Nanobody design against an MmcQ/YjbR family protein

The target was an MmcQ/YjbR family DNA-binding protein from the Terrabacteria group. The site comprised its N-terminal helix, helical stretches later in the chain and the adjoining loops.

Target sequence: MTFAQLRLLCLSLPEVEERETWGEATFRVREKIFLMGSPEGERVSVKASLDDQAGLIEMDPSTFAISAYTGRYGWVTVTLETVAPDLMHRLVTAAWKRTATKRAVAQYEAAATSSTPGAAPPSAGTSARSRAGAPRLRTPRSSR

Starting nanobody (VHH) sequence: EVQLVESGGGLVQAGGSLRLSCVASGITLKNEILAWYRQPPGNERDWVATIGDDVTIYADSVKGRFTVSRDNAKNTLYLQMNSLEPEDTATYYCWDYKRKIWGQGTLVTVSS

The two are predicted to dock like this:
């Protein structure tokens, strides 16, 4: 995938802003970075967990590596040219969920699980029981 | 007032093609980030593609077979599906990221 495609996935998520810091693009929610990399570079670093970091590297060590300095906190360096777009979509969504407030994540998941057709305006009182297919890590739930 | 309506689904044989439409009302699609998702029977919704102004990204399973496009004059998002496989059987939904709304969906059934 390209950096332009990655930028699109990041900016689709709530409250995400792009900023240049020290010549690199950073994607942030409420000033906290969850993804960074050079727009001209081959690789980006994304916030994950230590378990996910280990699993990704075991699965595909040519695509995934431990990030320098931040790797002890579960960050993963990703080669954009070789990463599967579906997997990157899930990684970006999970990084945002790890970084955004619990309220913002709950609101995102509430809206994503609404079965309300677009015929009605968004409801302020909508229950947050299911997940819509907006950018996310895959969930094993069989319900909505 | 804001509405997304999908159409163009149906029964098609494997190897066939379909074009889905998502018509928006109450919002202008120009400059918006939009997506197609699909929900296979008995499963959760899966991401298919995301489209911005001049950039589109596809799920690996549909890359090279599916094409997303937008007609701003008709306020419509399209999904052209070629080389359809039985695994593409699902209800297809469009999604507006900013407003966090879905359409009602359109069913695509691919027979072997």
């Amino acid at each position: 995938m390209t950096f332009a495609q990655l930028r699109l996935l990041c900016l689709s998520l709530p409250e995400v802003e792009e900023r240049e810091t020290w010549g690199e693009a950073t994607f942030r929610v409420r000033e906290k970075i969850f993804l960074m990399g050079s727009p001209e570079g081959e690789r980006v670093s994304v916030k994950a967990s230590l378990d996910d970091q280990a699993g990704l590297i075991e699965m595909d060590p040519s695509t995934f590596a431990i990030s320098a300095y931040t790797g002890r906190y579960g960050w993963v360096t990703v080669t954009l040219e070789t990463v599967a777009p579906d997997l990157m979509h899930r990684l970006v969504t999970a990084a945002w969920k790890r970084t955004a407030t619990k309220r913002a994540v709950a609101q995102y998941e509430a809206a994503a699980t609404s079965s309300t057709p677009g015929a009605a305006p968004p409801s302020a009182g909508t229950s947050a029981r299911s997940r819509a297919g907006a950018p996310r890590l895959r969930t094993p739930r069989s319900s909505r | 007032e804001v509405q997304l309506v999908e159409s163009g689904g149906g029964l098609v044989q494997a190897g066939g093609s379909l074009r889905l439409s998502c018509v928006a009302s109450g919002i202008t699609l120009k400059n918006e980030i939009l997506a197609w998702y699909r929900q296979p029977p008995g499963n959760e919704r899966d991401w298919v593609a995301t489209i911005g102004d001049d950039v589109t990204i596809y799920a690996d399973s549909v890359k090279g077979r599916f094409t997303v496009s937008r007609d701003n004059a008709k306020n419509t998002l399209y999904l052209q599906m070629n080389s359809l496989e039985p695994e593409d059987t699902a209800t297809y939904y469009c999604w507006d990221y900013k407003r966090k709304i879905w359409g009602q969906g359109t069913l695509v059934t691919v027979s072997s």

Every structure and binding effect described here was predicted by computation, not measured. Residues are numbered sequentially along each chain, without an antibody numbering scheme. All mutations were in the binder, and each variant was made from and compared with the incumbent, the best design up to that point.

1. Computed for G52H: weaker binding to the target. In CDR2, G52 had only grazed target L8, whereas histidine rested against it. The binder shifted, however, and its D60 lost contact with target P85, suggesting that the added bulk disturbed the fit nearby. The starting design remained the incumbent.

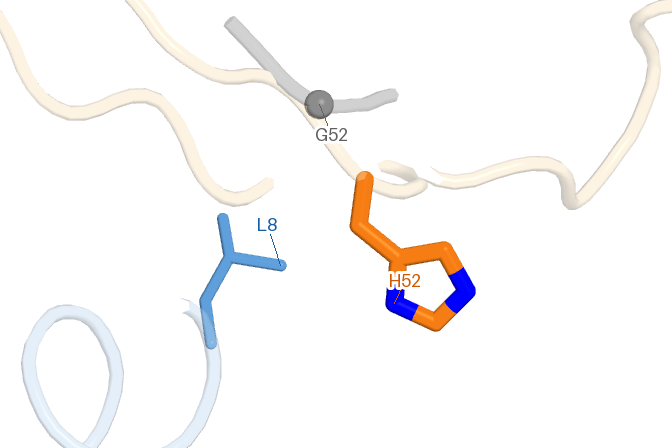
G52H beside target L8, with the old side chain gray, the new one orange and the target residue blue. The close-ups each come from a single predicted structure, whose polar contacts are dashed; the description keeps to bonds found in a majority of the models.

2. I57R and Y58F were tried together; binding dropped sharply, per model. In CDR2, I57 had lain against target M1, Q5, L9 and P85, while Y58 had only brushed P85. The variant could not be placed reliably on the target and was discarded. A charge in that largely nonpolar patch was a plausible cause, though neither mutation was tested alone.

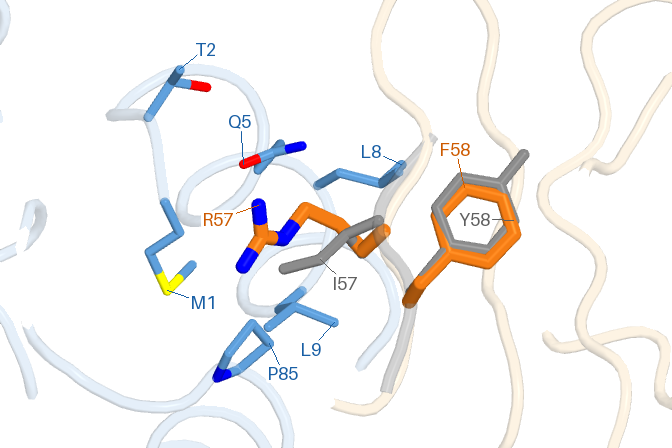
I57R and Y58F overlaid on the earlier pose, with target M1, T2, Q5, L8, L9 and P85.

3. For T56S with I57L, the predicted binding verdict was neutral. Serine kept the hydrogen bond to target Q5, as expected for a bond made by the binder's backbone. Despite a shift in pose, leucine covered the same patch as isoleucine, which apparently accepted either aliphatic shape. Neither mutation was kept.

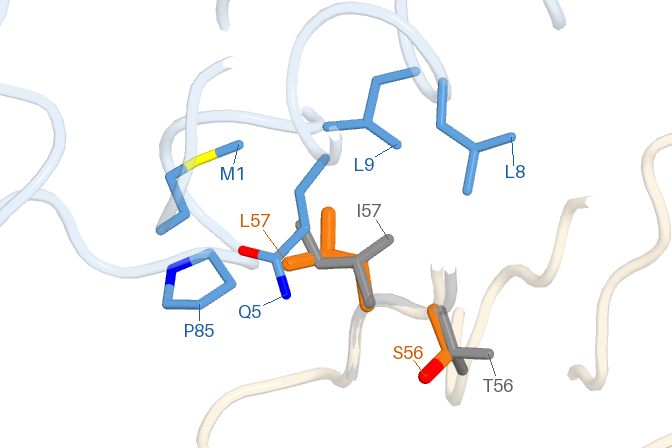
T56S and I57L with target M1, Q5, L8, L9 and P85.

4. In the I51Y and I57H variant, modelled binding was far weaker than in the incumbent. I51 of CDR2 had scarcely reached target L8, and I57 had covered the patch around target L9. No dependable binding mode emerged, and the pair was dropped. Polar histidine may have suited that patch poorly, or tyrosine may have crowded the loop.

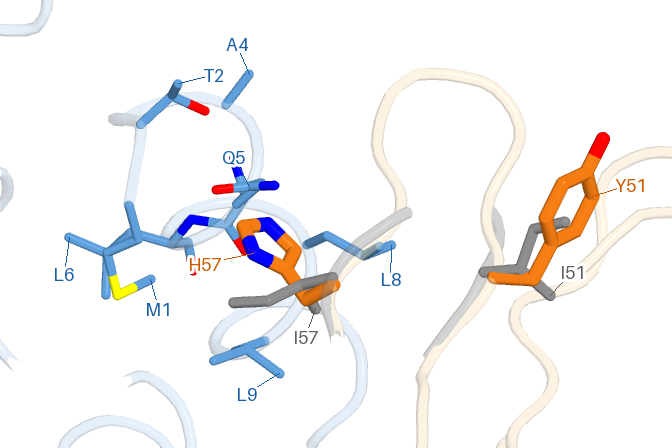
I51Y and I57H overlaid on the earlier pose, near target M1, Q5, L8 and L9.

5. The prediction suggested that G52L with R99M left affinity much lower. G52 had made only glancing contact with target L8, as had R99 of CDR3 with target P122. The variant had no credible placement and was rejected. Such marginal contacts did not explain the loss, although this result and G52H both fitted a need for glycine's small size or flexibility.

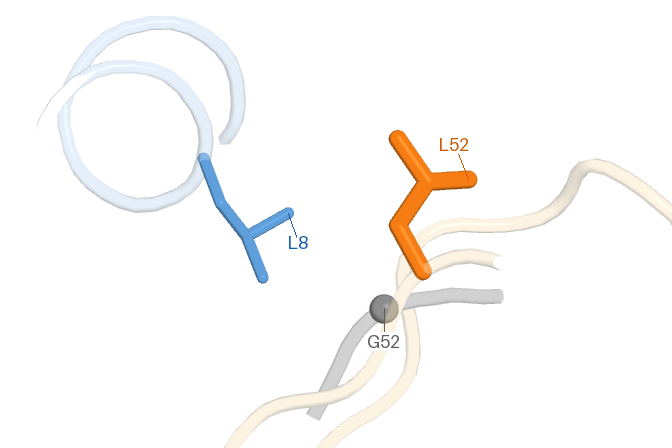
G52L beside target L8.

6. Computed for A59R with K100F: tighter binding to the target. In CDR2, A59 had hardly met target D86, but arginine lay against it and formed a salt bridge. In CDR3, K100 had contacted target A111, while phenylalanine also reached P14, Q107 and Y108, whose proline and tyrosine rings offered nonpolar surface. The pose moved, and binder D60 lost its backbone hydrogen bond to target D86. Either mutation could have supplied the gain, and both entered the new incumbent.

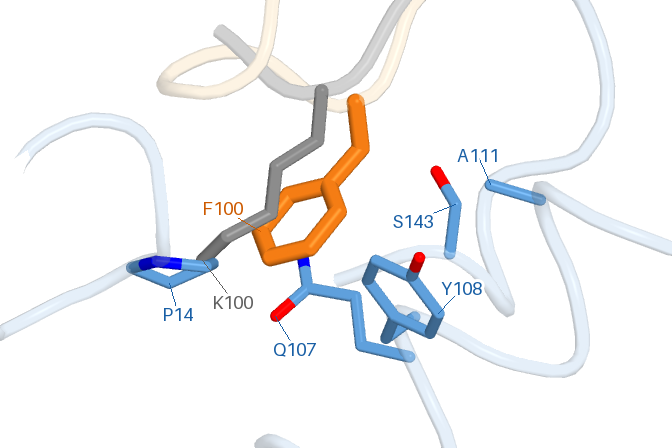
K100F with target P14, Q107, Y108 and A111, the old binder overlaid on the new pose.

7. I51L and R59T were tried together; binding held about steady, per model. Leucine, like isoleucine, only skimmed target L8. Threonine gave up the salt bridge to target D86, and the pose shifted. The bridge therefore seemed dispensable, unless I51L compensated for its loss. The incumbent kept I51 and R59.

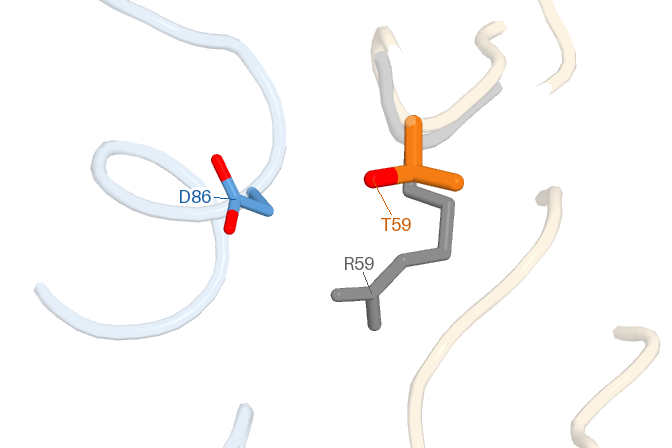
R59T beside target D86.

8. For F100H, the predicted binding verdict was unfavorable. Phenylalanine had nestled against target P14, Q107, Y108 and A111, whereas histidine, in a shifted pose, merely brushed P14, G118 and A119. A ring alone was apparently insufficient, and this surface seemed to prefer a hydrophobic partner. F100 stayed.

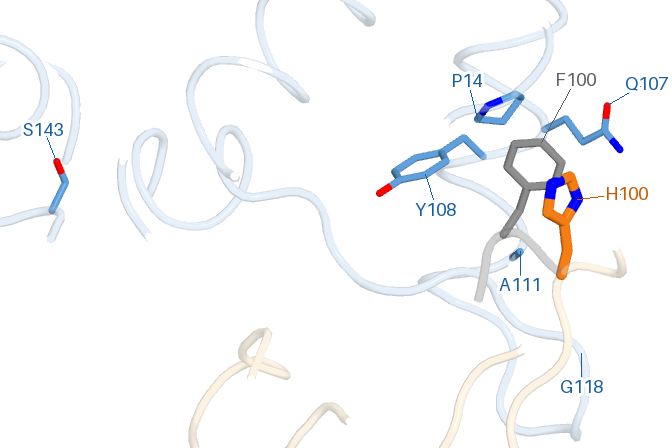
F100H with target P14, Q107, Y108, A111 and G118.

9. In the T50E and I51V variant, computed binding was far weaker than in the incumbent. T50 of CDR2 had rested on target L8, which I51 had only grazed. No reliable pose was found, and both mutations were discarded. Burying a carboxylate against leucine would be costly, making glutamate the likelier cause, but its effect was not isolated.

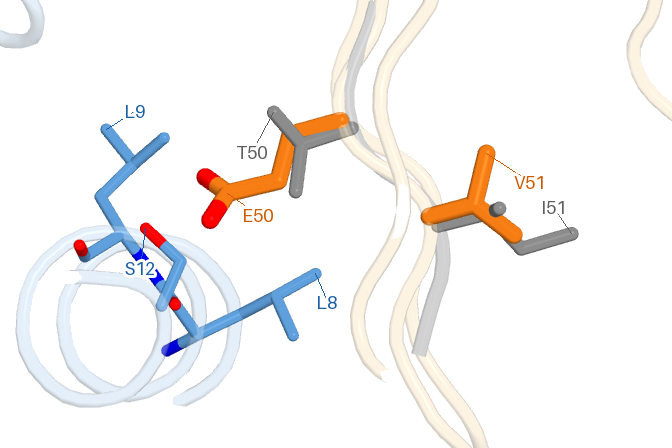
T50E and I51V overlaid on the earlier pose, with target L8, L9 and S12.

10. The prediction suggested that Y97T left affinity higher. The CDR3 tyrosine had leaned on target S12; threonine instead hydrogen-bonded to that residue's backbone and contacted target Y108. As the binder resettled, its W47 gained contact with target L9, its W95 met target A112, and its K98 hydrogen-bonded to the backbone of target L11. Binder W102 lost a hydrogen bond to the backbone of target A111. The smaller side chain may have let CDR3 sit closer. This variant became the incumbent.

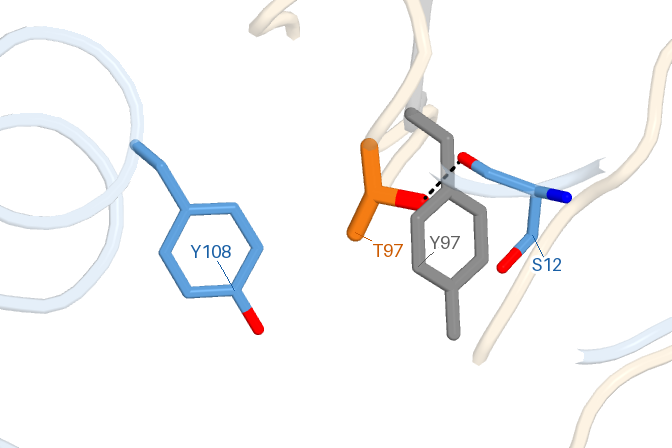
Y97T with target S12 and Y108, the old binder overlaid on the new pose.

11. Computed for T56I with K98L: much weaker binding to the target. Position 56 retained its backbone hydrogen bond to target Q5. K98 had hydrogen-bonded to the backbone of target L11 and L13, and through its own backbone to that of S12, but leucine found no lasting contact. The binder shifted: its T97 gained packing against target S12, while its R45 lost a hydrogen bond to target S114 and its W95 left target A111 and A112. Losing lysine's amine, well suited to the free carbonyls at a helix end, probably mattered most, though T56I could have contributed. Neither mutation was kept.

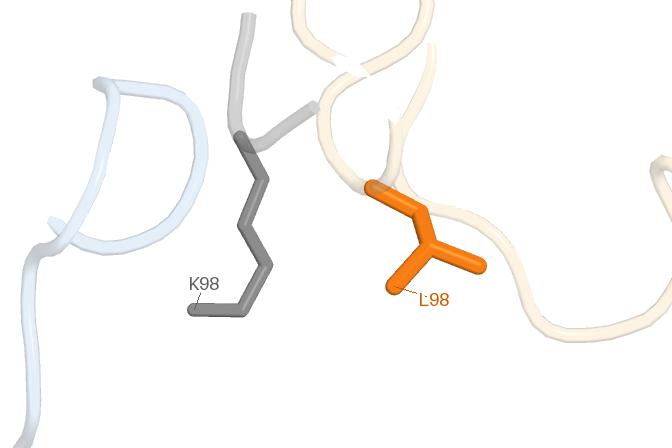
K98L, with the old binder overlaid on the new pose.

12. I33V was tried; binding dropped, per model. In CDR1, isoleucine had spanned target L8, L11 and S12, and the shorter valine no longer reached L11. In the altered pose, binder Y37 gained a hydrogen bond to target Y108, binder W95 traded target A111 and A112 for S12 and P14, and binder R45 lost its bond to target S114. The new contacts apparently did not repay the losses, and I33 stayed.

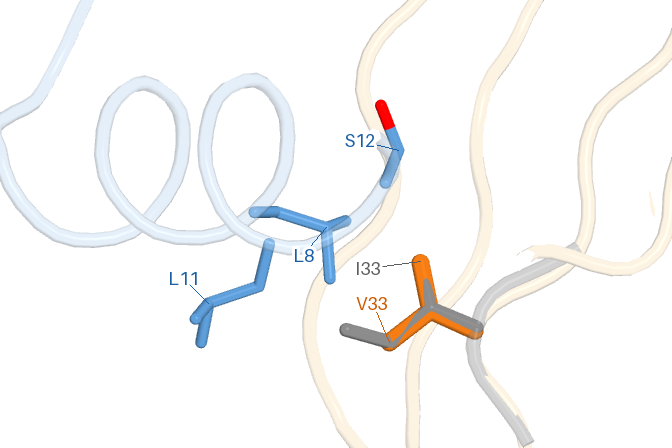
I33V with target L8, L11 and S12, the old binder overlaid on the new pose.

13. For T50L, the predicted binding verdict was unfavorable. Leucine extended threonine's contact with target L8 to L9 and S12, but the binder moved. Its Y37 lost its hydrogen bond and packing with target H89, and its W47 left target L9. Binder D60 gained contact and a backbone hydrogen bond with target D86, bringing like charges together. Better local packing seemed to come at the framework's expense, and T50 was retained.

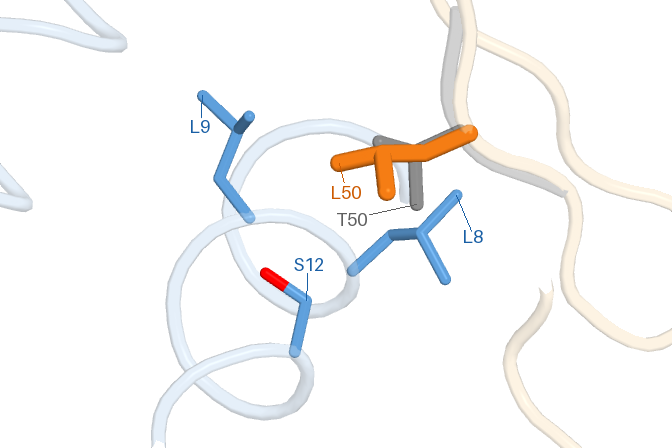
T50L with target L8, L9 and S12.

14. In the I33L and I57D variant, modelled binding was far weaker than in the incumbent. Both isoleucines had lain along the target's N-terminal helix, I33 by L8 and L11, and I57 by M1 and L9. The variant gave no trustworthy pose and was dropped. Aspartate's result resembled those for arginine and histidine at 57, consistent with a need for hydrophobicity, although each came with another mutation.

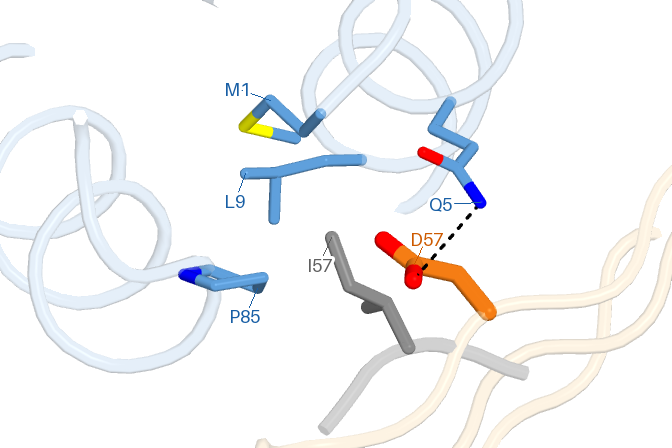
I57D with target M1, Q5, L9 and P85.

15. The prediction suggested that F100L left affinity about where it was. Phenylalanine had contacted target P14, A104, Q107 and Y108, and leucine kept all but A104. Binder W102 gained a hydrogen bond to the backbone of target A111 and contact with A112. Taken with F100H, this implied that hydrophobicity mattered more than aromaticity. The incumbent was unchanged.

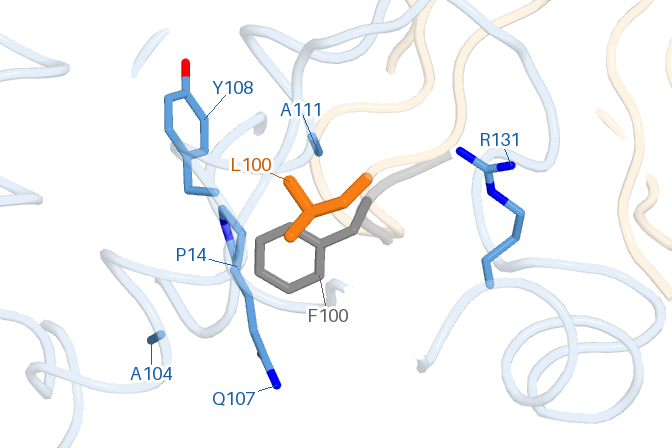
F100L with target P14, A104, Q107, Y108 and A111.

16. Computed for T97Y with F100L: essentially unaltered binding to the target. Tyrosine rested on target S12 without threonine's hydrogen bond, and leucine contacted only target Y108. In the shifted pose, binder Y37, R45 and W47 lost contacts with target H89, A111 and L9, respectively, while binder W102 again engaged A111 and A112. The contacts did not fully explain why reversing Y97T carried no clear cost here, so threonine's advantage may have depended on its neighbors. The pair was not adopted.

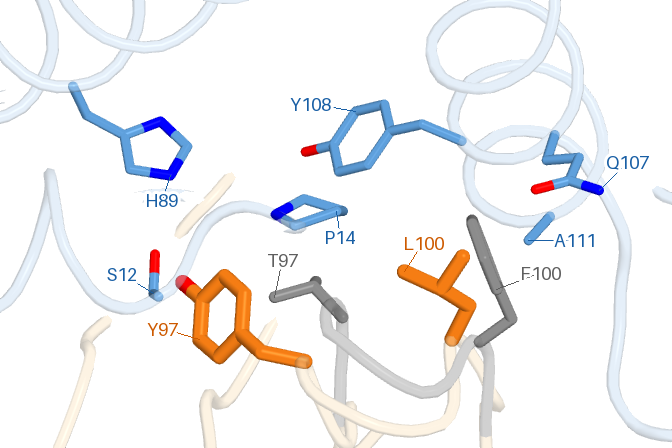
T97Y and F100L with target S12, P14, H89, Q107, Y108 and A111, the old binder overlaid on the new pose.

The best design overall was variant 10, carrying A59R, Y97T and K100F. It was predicted to bind far better than the starting design, with a confidently modelled interface.

Final sequence: EVQLVESGGGLVQAGGSLRLSCVASGITLKNEILAWYRQPPGNERDWVATIGDDVTIYRDSVKGRFTVSRDNAKNTLYLQMNSLEPEDTATYYCWDTKRFIWGQGTLVTVSS

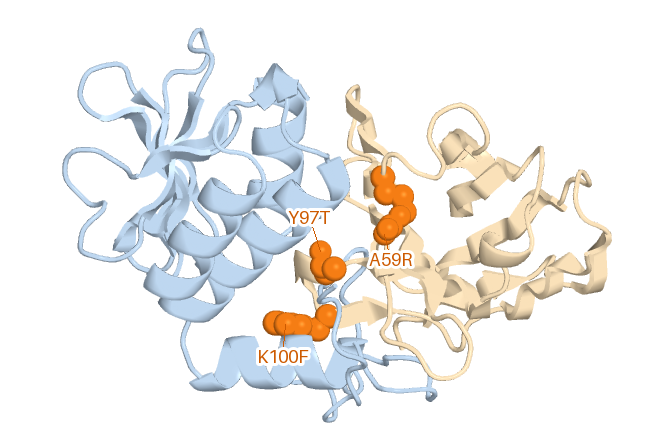
The final complex, with the target pale blue, the binder pale orange and the side chains that differ from the start as orange spheres.

The predictions favored aliphatic cover for the target's N-terminal helix, with isoleucine at binder position 33 and isoleucine or leucine at 57, alongside small residues at T50 and G52. In CDR3, they favored hydrogen bonds from K98 to the target backbone around L11 to L13, phenylalanine or leucine at 100 against target P14 and Y108, and threonine at 97, at least alongside F100. Binder Y37, R45, W47 and W95 supported the interface, while the salt bridge from R59 appeared optional. The predictions argued against shortening I33, adding bulk at 50 or 52, and placing histidine at 100. With less certainty, because the mutations came in pairs, they also disfavored polar or charged residues at 57, an acid at 50 and leucine at 98.